The target was an SRPBCC family protein.

Target sequence: MPGRLRHFELRLETPLPAPIAWARILDLRAHDRLIPFTHIIEGLASADELRPGHRFVACTLLTRVGFRGRLLGFNDVMTFEEIEPPEEAHAGHARIVKSGKLVRGSIEVTVSPGRGDGAGRNENRPTPGSTVRWSQDFGLARFPGIVGLAAFAVAGPAYWVTLKRLLRG

Starting nanobody, numbered sequentially along the chain: QVQLVESGGGLVQPGRSLRLSCAASGYSRLFIIMAWYRQAPGKQRELVASITVYGDESYADSVKGRFTISRDNGKNTVYLQMNSLKPEDTAVYYCNVRRGNYWGQGTQVTVSS

Predicted complex (target, then binder):
Amino acid sequence: MPGRLRHFELRLETPLPAPIAWARILDLRAHDRLIPFTHIIEGLASADELRPGHRFVACTLLTRVGFRGRLLGFNDVMTFEEIEPPEEAHAGHARIVKSGKLVRGSIEVTVSPGRGDGAGRNENRPTPGSTVRWSQDFGLARFPGIVGLAAFAVAGPAYWVTLKRLLRG
Amino acid sequence: QVQLVESGGGLVQPGRSLRLSCAASGYSRLFIIMAWYRQAPGKQRELVASITVYGDESYADSVKGRFTISRDNGKNTVYLQMNSLKPEDTAVYYCNVRRGNYWGQGTQVTVSS
Repeated sequence: MPGRLRHFELRLETPLPAPIAWARILDLRAHDRLIPFTHIIEGLASADELRPGHRFVACTLLTRVGFRGRLLGFNDVMTFEEIEPPEEAHAGHARIVKSGKLVRGSIEVTVSPGRGDGAGRNENRPTPGSTVRWSQDFGLARFPGIVGLAAFAVAGPAYWVTLKRLLRG
Repeated sequence: QVQLVESGGGLVQPGRSLRLSCAASGYSRLFIIMAWYRQAPGKQRELVASITVYGDESYADSVKGRFTISRDNGKNTVYLQMNSLKPEDTAVYYCNVRRGNYWGQGTQVTVSS
């Protein structure tokens, strides 16, 4: 039986304009620097270099403890299937598909330019902010459901923290 | 194949309201971002409002506070509620799916005394 996919969705508000928020959250070099124990070992790029078909590999080393001379770690093999950057008043969207032997799932990213206020309440300092949504299906292909559940429980908070740090101006 | 069918246009007096609908059919994965555009005679087509599958809305400055975009994901239908209509809102209104750049045929909205 293939591993079960579990879903989480993160919503972050930022004062950054949508094109800038997009450039930051899809800067794979910044991801490489900010995620503890994880490195992008293939496919480093800034957001403006990304195209459909762009492949990248994140390697997460979970422990330094050698077991029979082996380090415990995971490769997450990812490919951008869709990438449409935001514009002034138009949301952007990206879809990333995971195709590694262990880590399965997909990521949907949207970045929406600021929101319209109700009538009469947007009179002060219209902030050109944006809303980032990071929606992910996540699973491990070869482990019992409890291990996949534990990995899922860590993944959500880790992505939340990373995305918040990427969006800090 | 993607098909977009707009409806709800018409002739109305200034200050009144209209509600436009756009029924989309085809691969639902294409409908992540849907939008309304409009084109007045002699002008370029302009974005009016957009909405994501998550319900995140965005509006052109000229319609903020008067227009509301919404969607029914179960029916792949997008709506544009247009309140406090002005003669300047007179245009052909088009439904758009950003992924693949699909367009409907448009529906005429005329705001006139």

All structures and binding outcomes here came from computer predictions of the interface, not from measurements.

## Leucine at position 33

I33L reduced predicted binding. In the starting design, I33 of the binder's CDR1 rested against target H90, A91, G92 and H93, where a loop runs into a strand. The leucine variant could not be placed reliably. Since leucine is the same size but branches farther from the backbone, shape probably mattered here.

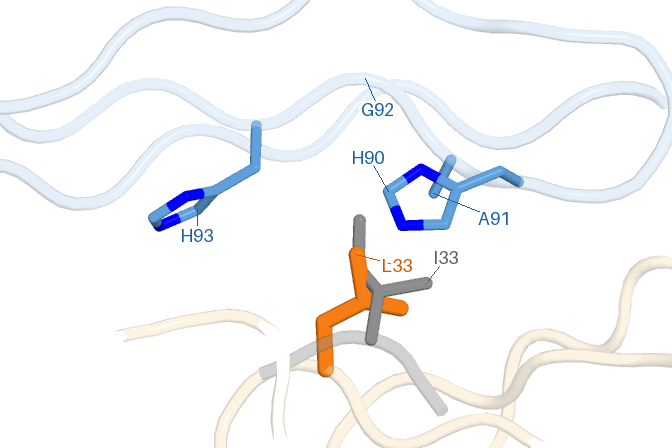
I33L beside target H90, A91, G92 and H93, with the old side chain gray, the new one orange and target residues blue. The close-ups each come from a single predicted structure, whose polar contacts are dashed; a bond that most other predictions lack is treated as absent in the text.

## Arginine at position 54

Y54R brought a large predicted loss. The CDR2 tyrosine had lain across target strand residues E9, T110, R133 and S135, whereas arginine left the binding mode uncertain. It may have suffered from trading a flat ring for a flexible, positive side chain near target R133.

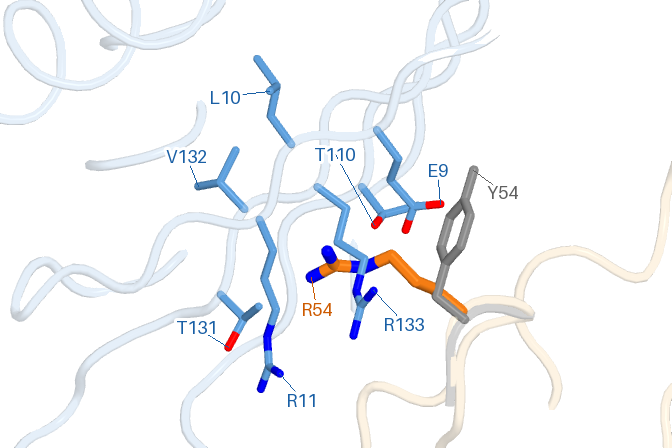
Y54R laid onto the earlier pose, near target E9, R11, T110 and R133.

## Asparagine at position 33

I33N was predicted to be highly damaging, and no dependable complex emerged. A small polar amide was presumably a poor substitute for isoleucine's hydrophobic contact with target H90 through H93.

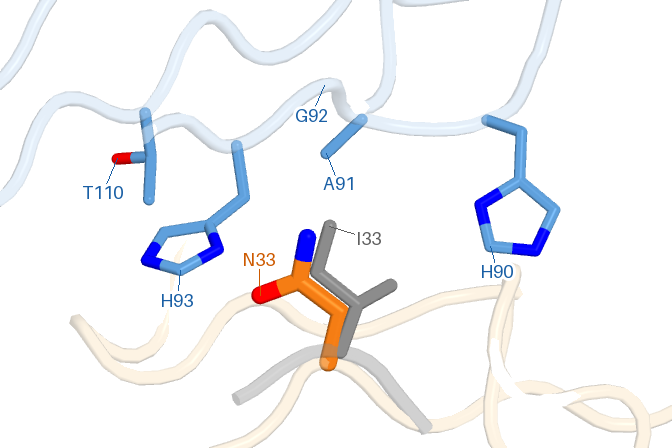
I33N laid onto the earlier pose, with target H90 through H93 and T110.

## Methionine at position 33

The I33M variant was expected to be a much weaker binder. Methionine kept the position hydrophobic, yet its contacts could not be established. Together, the swaps here suggested that target H90 through H93 suited isoleucine's compact, beta-branched shape.

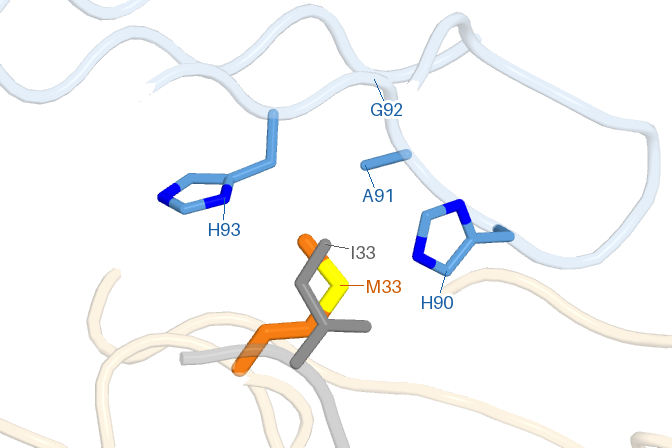
I33M next to target H90, A91, G92 and H93.

## Phenylalanine at position 58

Predicted binding fell sharply with S58F. This CDR2 serine had touched target A89 and hydrogen-bonded to its backbone. The variant had no trustworthy placement, perhaps because a bulky ring could not fit so close to the target.

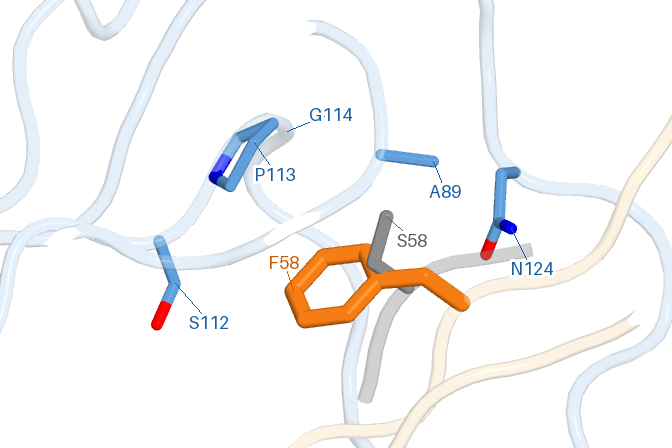
S58F among target A89, S112, P113 and N124.

## Tryptophan at position 52

T52W also produced a large predicted loss. The CDR2 threonine had only grazed target A91 and S112, and tryptophan gave no convincing complex. Such light contact evidently did not guarantee room for a big side chain.

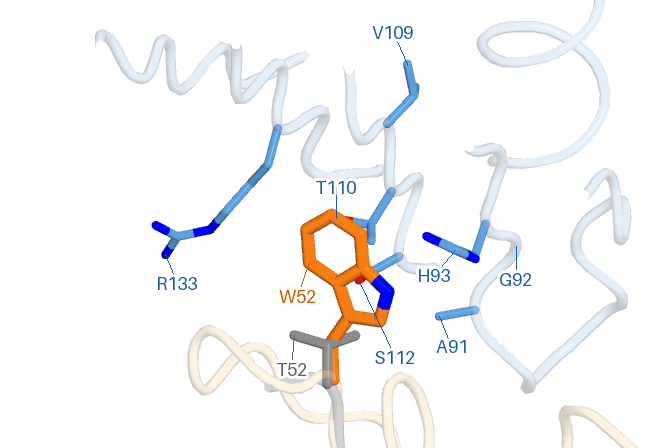
T52W laid onto the earlier pose, near target A91, H93, T110 and S112.

## Methionine at position 100

G100M was predicted to be damaging. The CDR3 glycine had made only glancing contact with target E84, and the variant's position was unresolved. The contacts offered little explanation, though glycine may have allowed a loop shape that methionine disfavored.

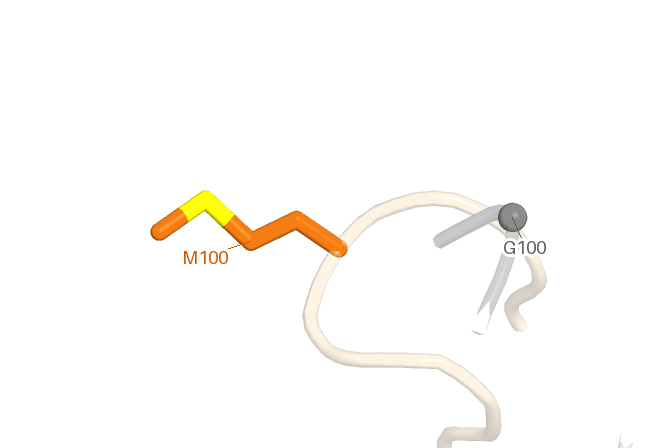
G100M laid onto the earlier pose, with no target residue close enough to draw.

## Histidine at position 59

Y59H left predicted binding essentially unchanged. The CDR2 tyrosine had leaned on target G116, while histidine merely brushed A89, suggesting that the G116 contact contributed little. The working design kept tyrosine.

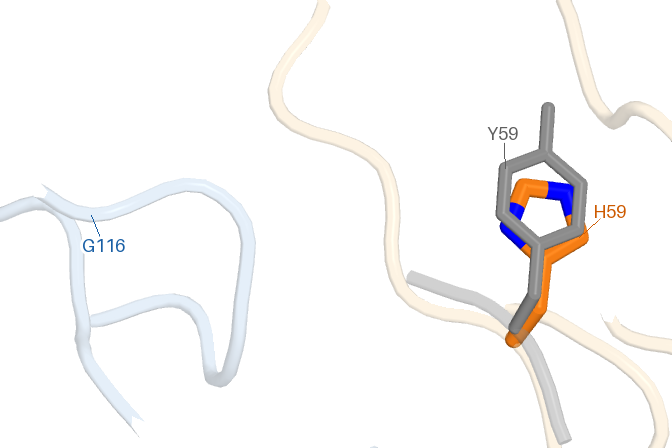
Y59H shown with target G116.

## Glutamate at position 56

With D56E, the nanobody was expected to be a weaker binder. The CDR2 aspartate had sat against target R133 in a salt bridge. Glutamate preserved the charge but gave no reliable arrangement, so its extra length may have been the difficulty.

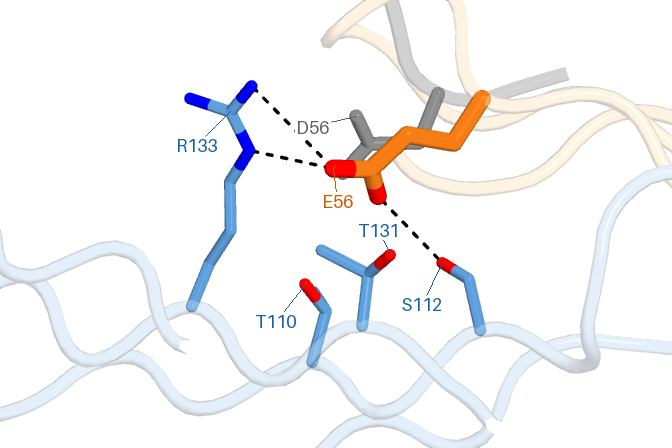
D56E near target T110, S112, T131 and R133.

## Asparagine at position 50

S50N improved predicted binding. Serine at this CDR2 position had contacted target H90 and hydrogen-bonded to the backbone of A89. Asparagine kept both interactions and also bonded to the backbone of A91, while binder D56 gained contact with target S112.

The longer amide, able to both donate and accept hydrogen bonds, seemed well matched to the loop's exposed backbone. This variant became the working design.

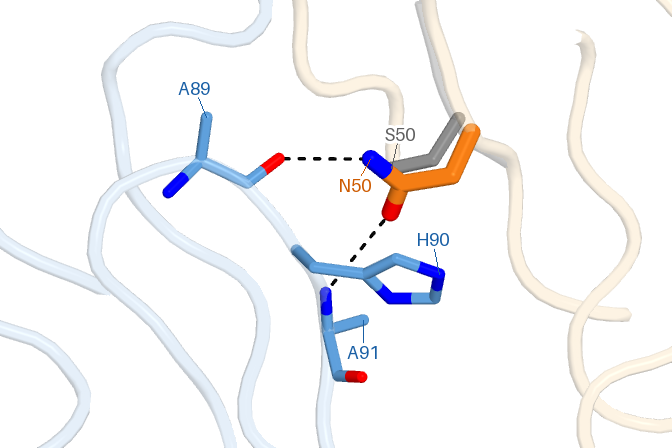
S50N beside target A89, H90 and A91.

## Alanine at position 58

Adding S58A gave a further predicted gain. In the working design, binder S58 now touched target P113 and hydrogen-bonded to its backbone and to S112. Alanine retained only the packing against P113. Elsewhere, binder R29 in CDR1 lost its salt bridge to target E81 and its packing against R95.

These losses did not explain the gain. Given the phenylalanine result, small size may have mattered more here than hydrogen bonding. The working design became S50N/S58A.

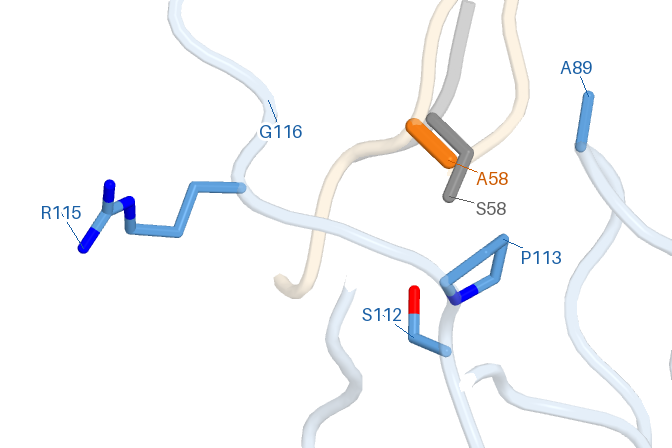
S58A with target A89, S112, P113 and G116.

## Methionine at position 100, revisited

On this background, G100M caused a large predicted loss. Again, glycine's faint contact with target E84 gave way to an uncertain complex. Seeing a loss in both settings supported the idea that CDR3 needed glycine's flexibility or small size.

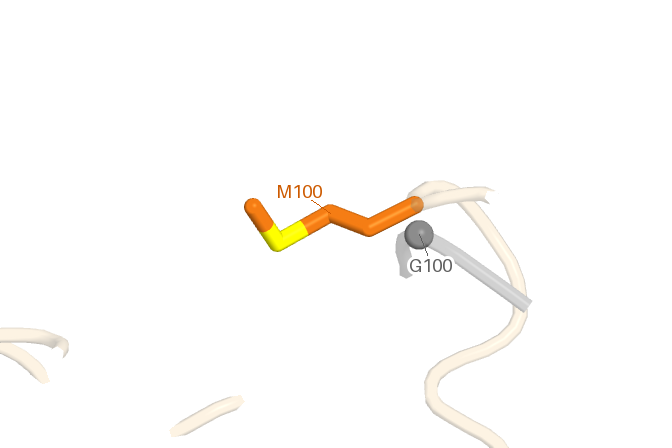
G100M, with no target residue near enough to be shown.

## Tyrosine at position 99

R99Y was predicted to be severely damaging. The CDR3 arginine had rested on target E82 and formed a salt bridge with it. The tyrosine variant docked differently, with its new ring against target C59 and N75. Removing the positive charge probably cost the binder an anchor on this acidic strand.

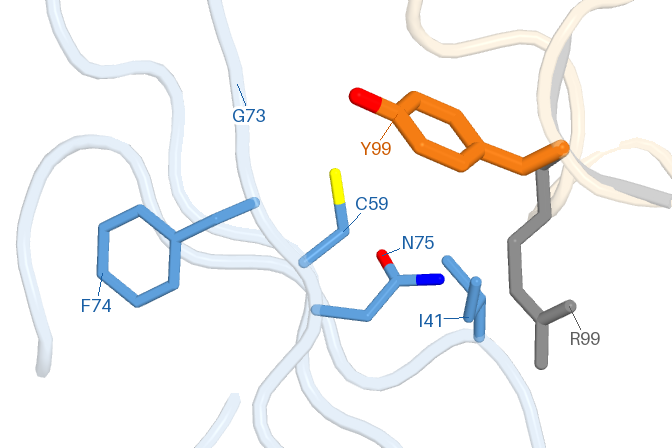
R99Y near target C59, F74 and N75, with the old binder laid onto the new pose.

## Histidine at position 54

Y54H was predicted to be tolerated, leaving the outcome about the same. Histidine kept tyrosine's contacts with target T110 and R133 but not those with E9 and S135. Meanwhile, binder R29 gained a salt bridge to target E82 and packing against R95.

Set beside the arginine result, this suggested that a flat ring over T110 and R133 was the important feature. Tyrosine stayed in the working design.

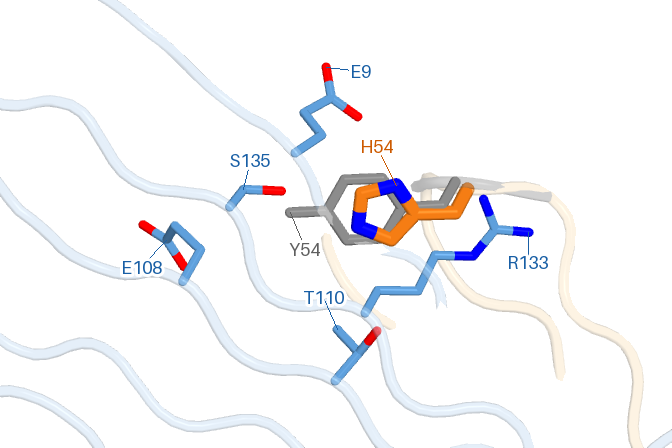
Y54H beside target E9, T110, R133 and S135.

## Glutamate at position 56, revisited

Applied to S50N/S58A, D56E again reduced predicted binding. Aspartate had contacted target S112 and T131 and paired with R133. Glutamate kept T131 and R133, lost S112 and added a salt bridge to target R11, while binder R98 gained a hydrogen bond to target H90.

The added polar contacts made the loss hard to explain. The shorter aspartate may simply have fitted better in both backgrounds.

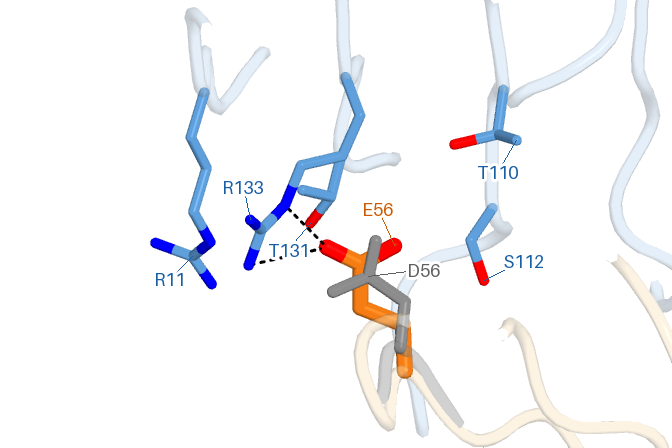
D56E among target R11, S112, T131 and R133.

## Proline at position 57

The E57P variant was expected to be a stronger binder. The CDR2 glutamate had only skimmed target S112 and P113, and proline stayed just as peripheral, also brushing R121, E123 and P126. The clearer change was at binder Y59, which gained a hydrogen bond to the backbone of target E123 and contacts with N124 and P126. Binder D56 lost its packing against S112.

Proline may have stiffened the backbone in a shape that presented Y59 to this loop, and removing a negative charge near E123 may also have helped. The swap joined the working design.

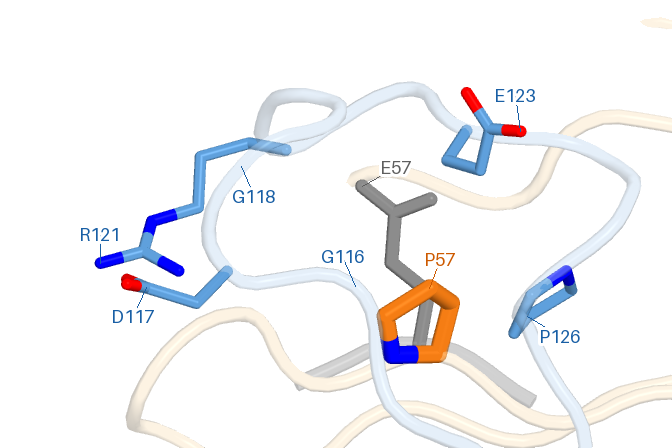
E57P near target G116, R121, E123 and P126.

## The resulting design

The best design overall was S50N/E57P/S58A. It had a confidently modelled interface and was expected to be a much stronger binder than the starting nanobody.

Final sequence: QVQLVESGGGLVQPGRSLRLSCAASGYSRLFIIMAWYRQAPGKQRELVANITVYGDPAYADSVKGRFTISRDNGKNTVYLQMNSLKPEDTAVYYCNVRRGNYWGQGTQVTVSS

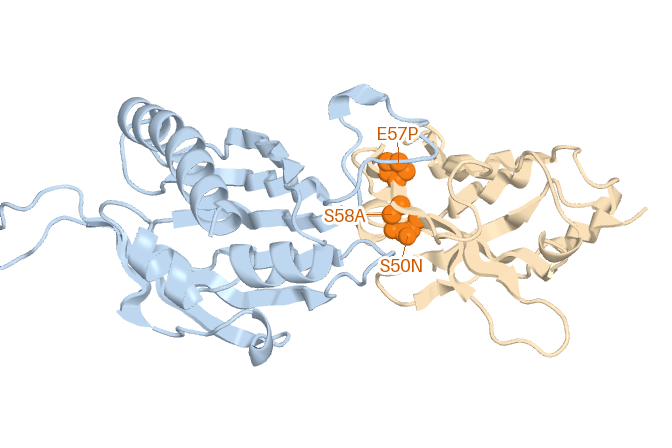
The whole final complex, with the target pale blue, the binder pale orange and the side chains changed from the start as orange spheres.

## What the predictions favored

Around target A89 through H93, the predictions favored a close fit from binder I33 and backbone hydrogen bonds from an amide at position 50. Binder I32, L47 and R98 also contacted this stretch, with R98 bonding to the backbone of target P85 and A91, although none of them was varied.

Charge was best matched locally, with binder R99 facing target E81 and E82, and the short acid D56 facing target R133. A flat ring, either tyrosine or histidine, suited binder position 54 over target T110 and R133.

Proline was favored at binder position 57 and alanine at 58, beside target P113. In that setting, binder Y59 and the framework residues G65 and T68 met the target's loop from N122 to P126, though their individual contributions there were untested.

The predictions argued against replacing binder I33 or G100, putting bulky rings at 52 or 58, introducing arginine at 54, lengthening D56 or giving up the charge at 99. They favored modest changes that fitted the target's local shape, and extra salt bridges alone did not ensure a predicted gain.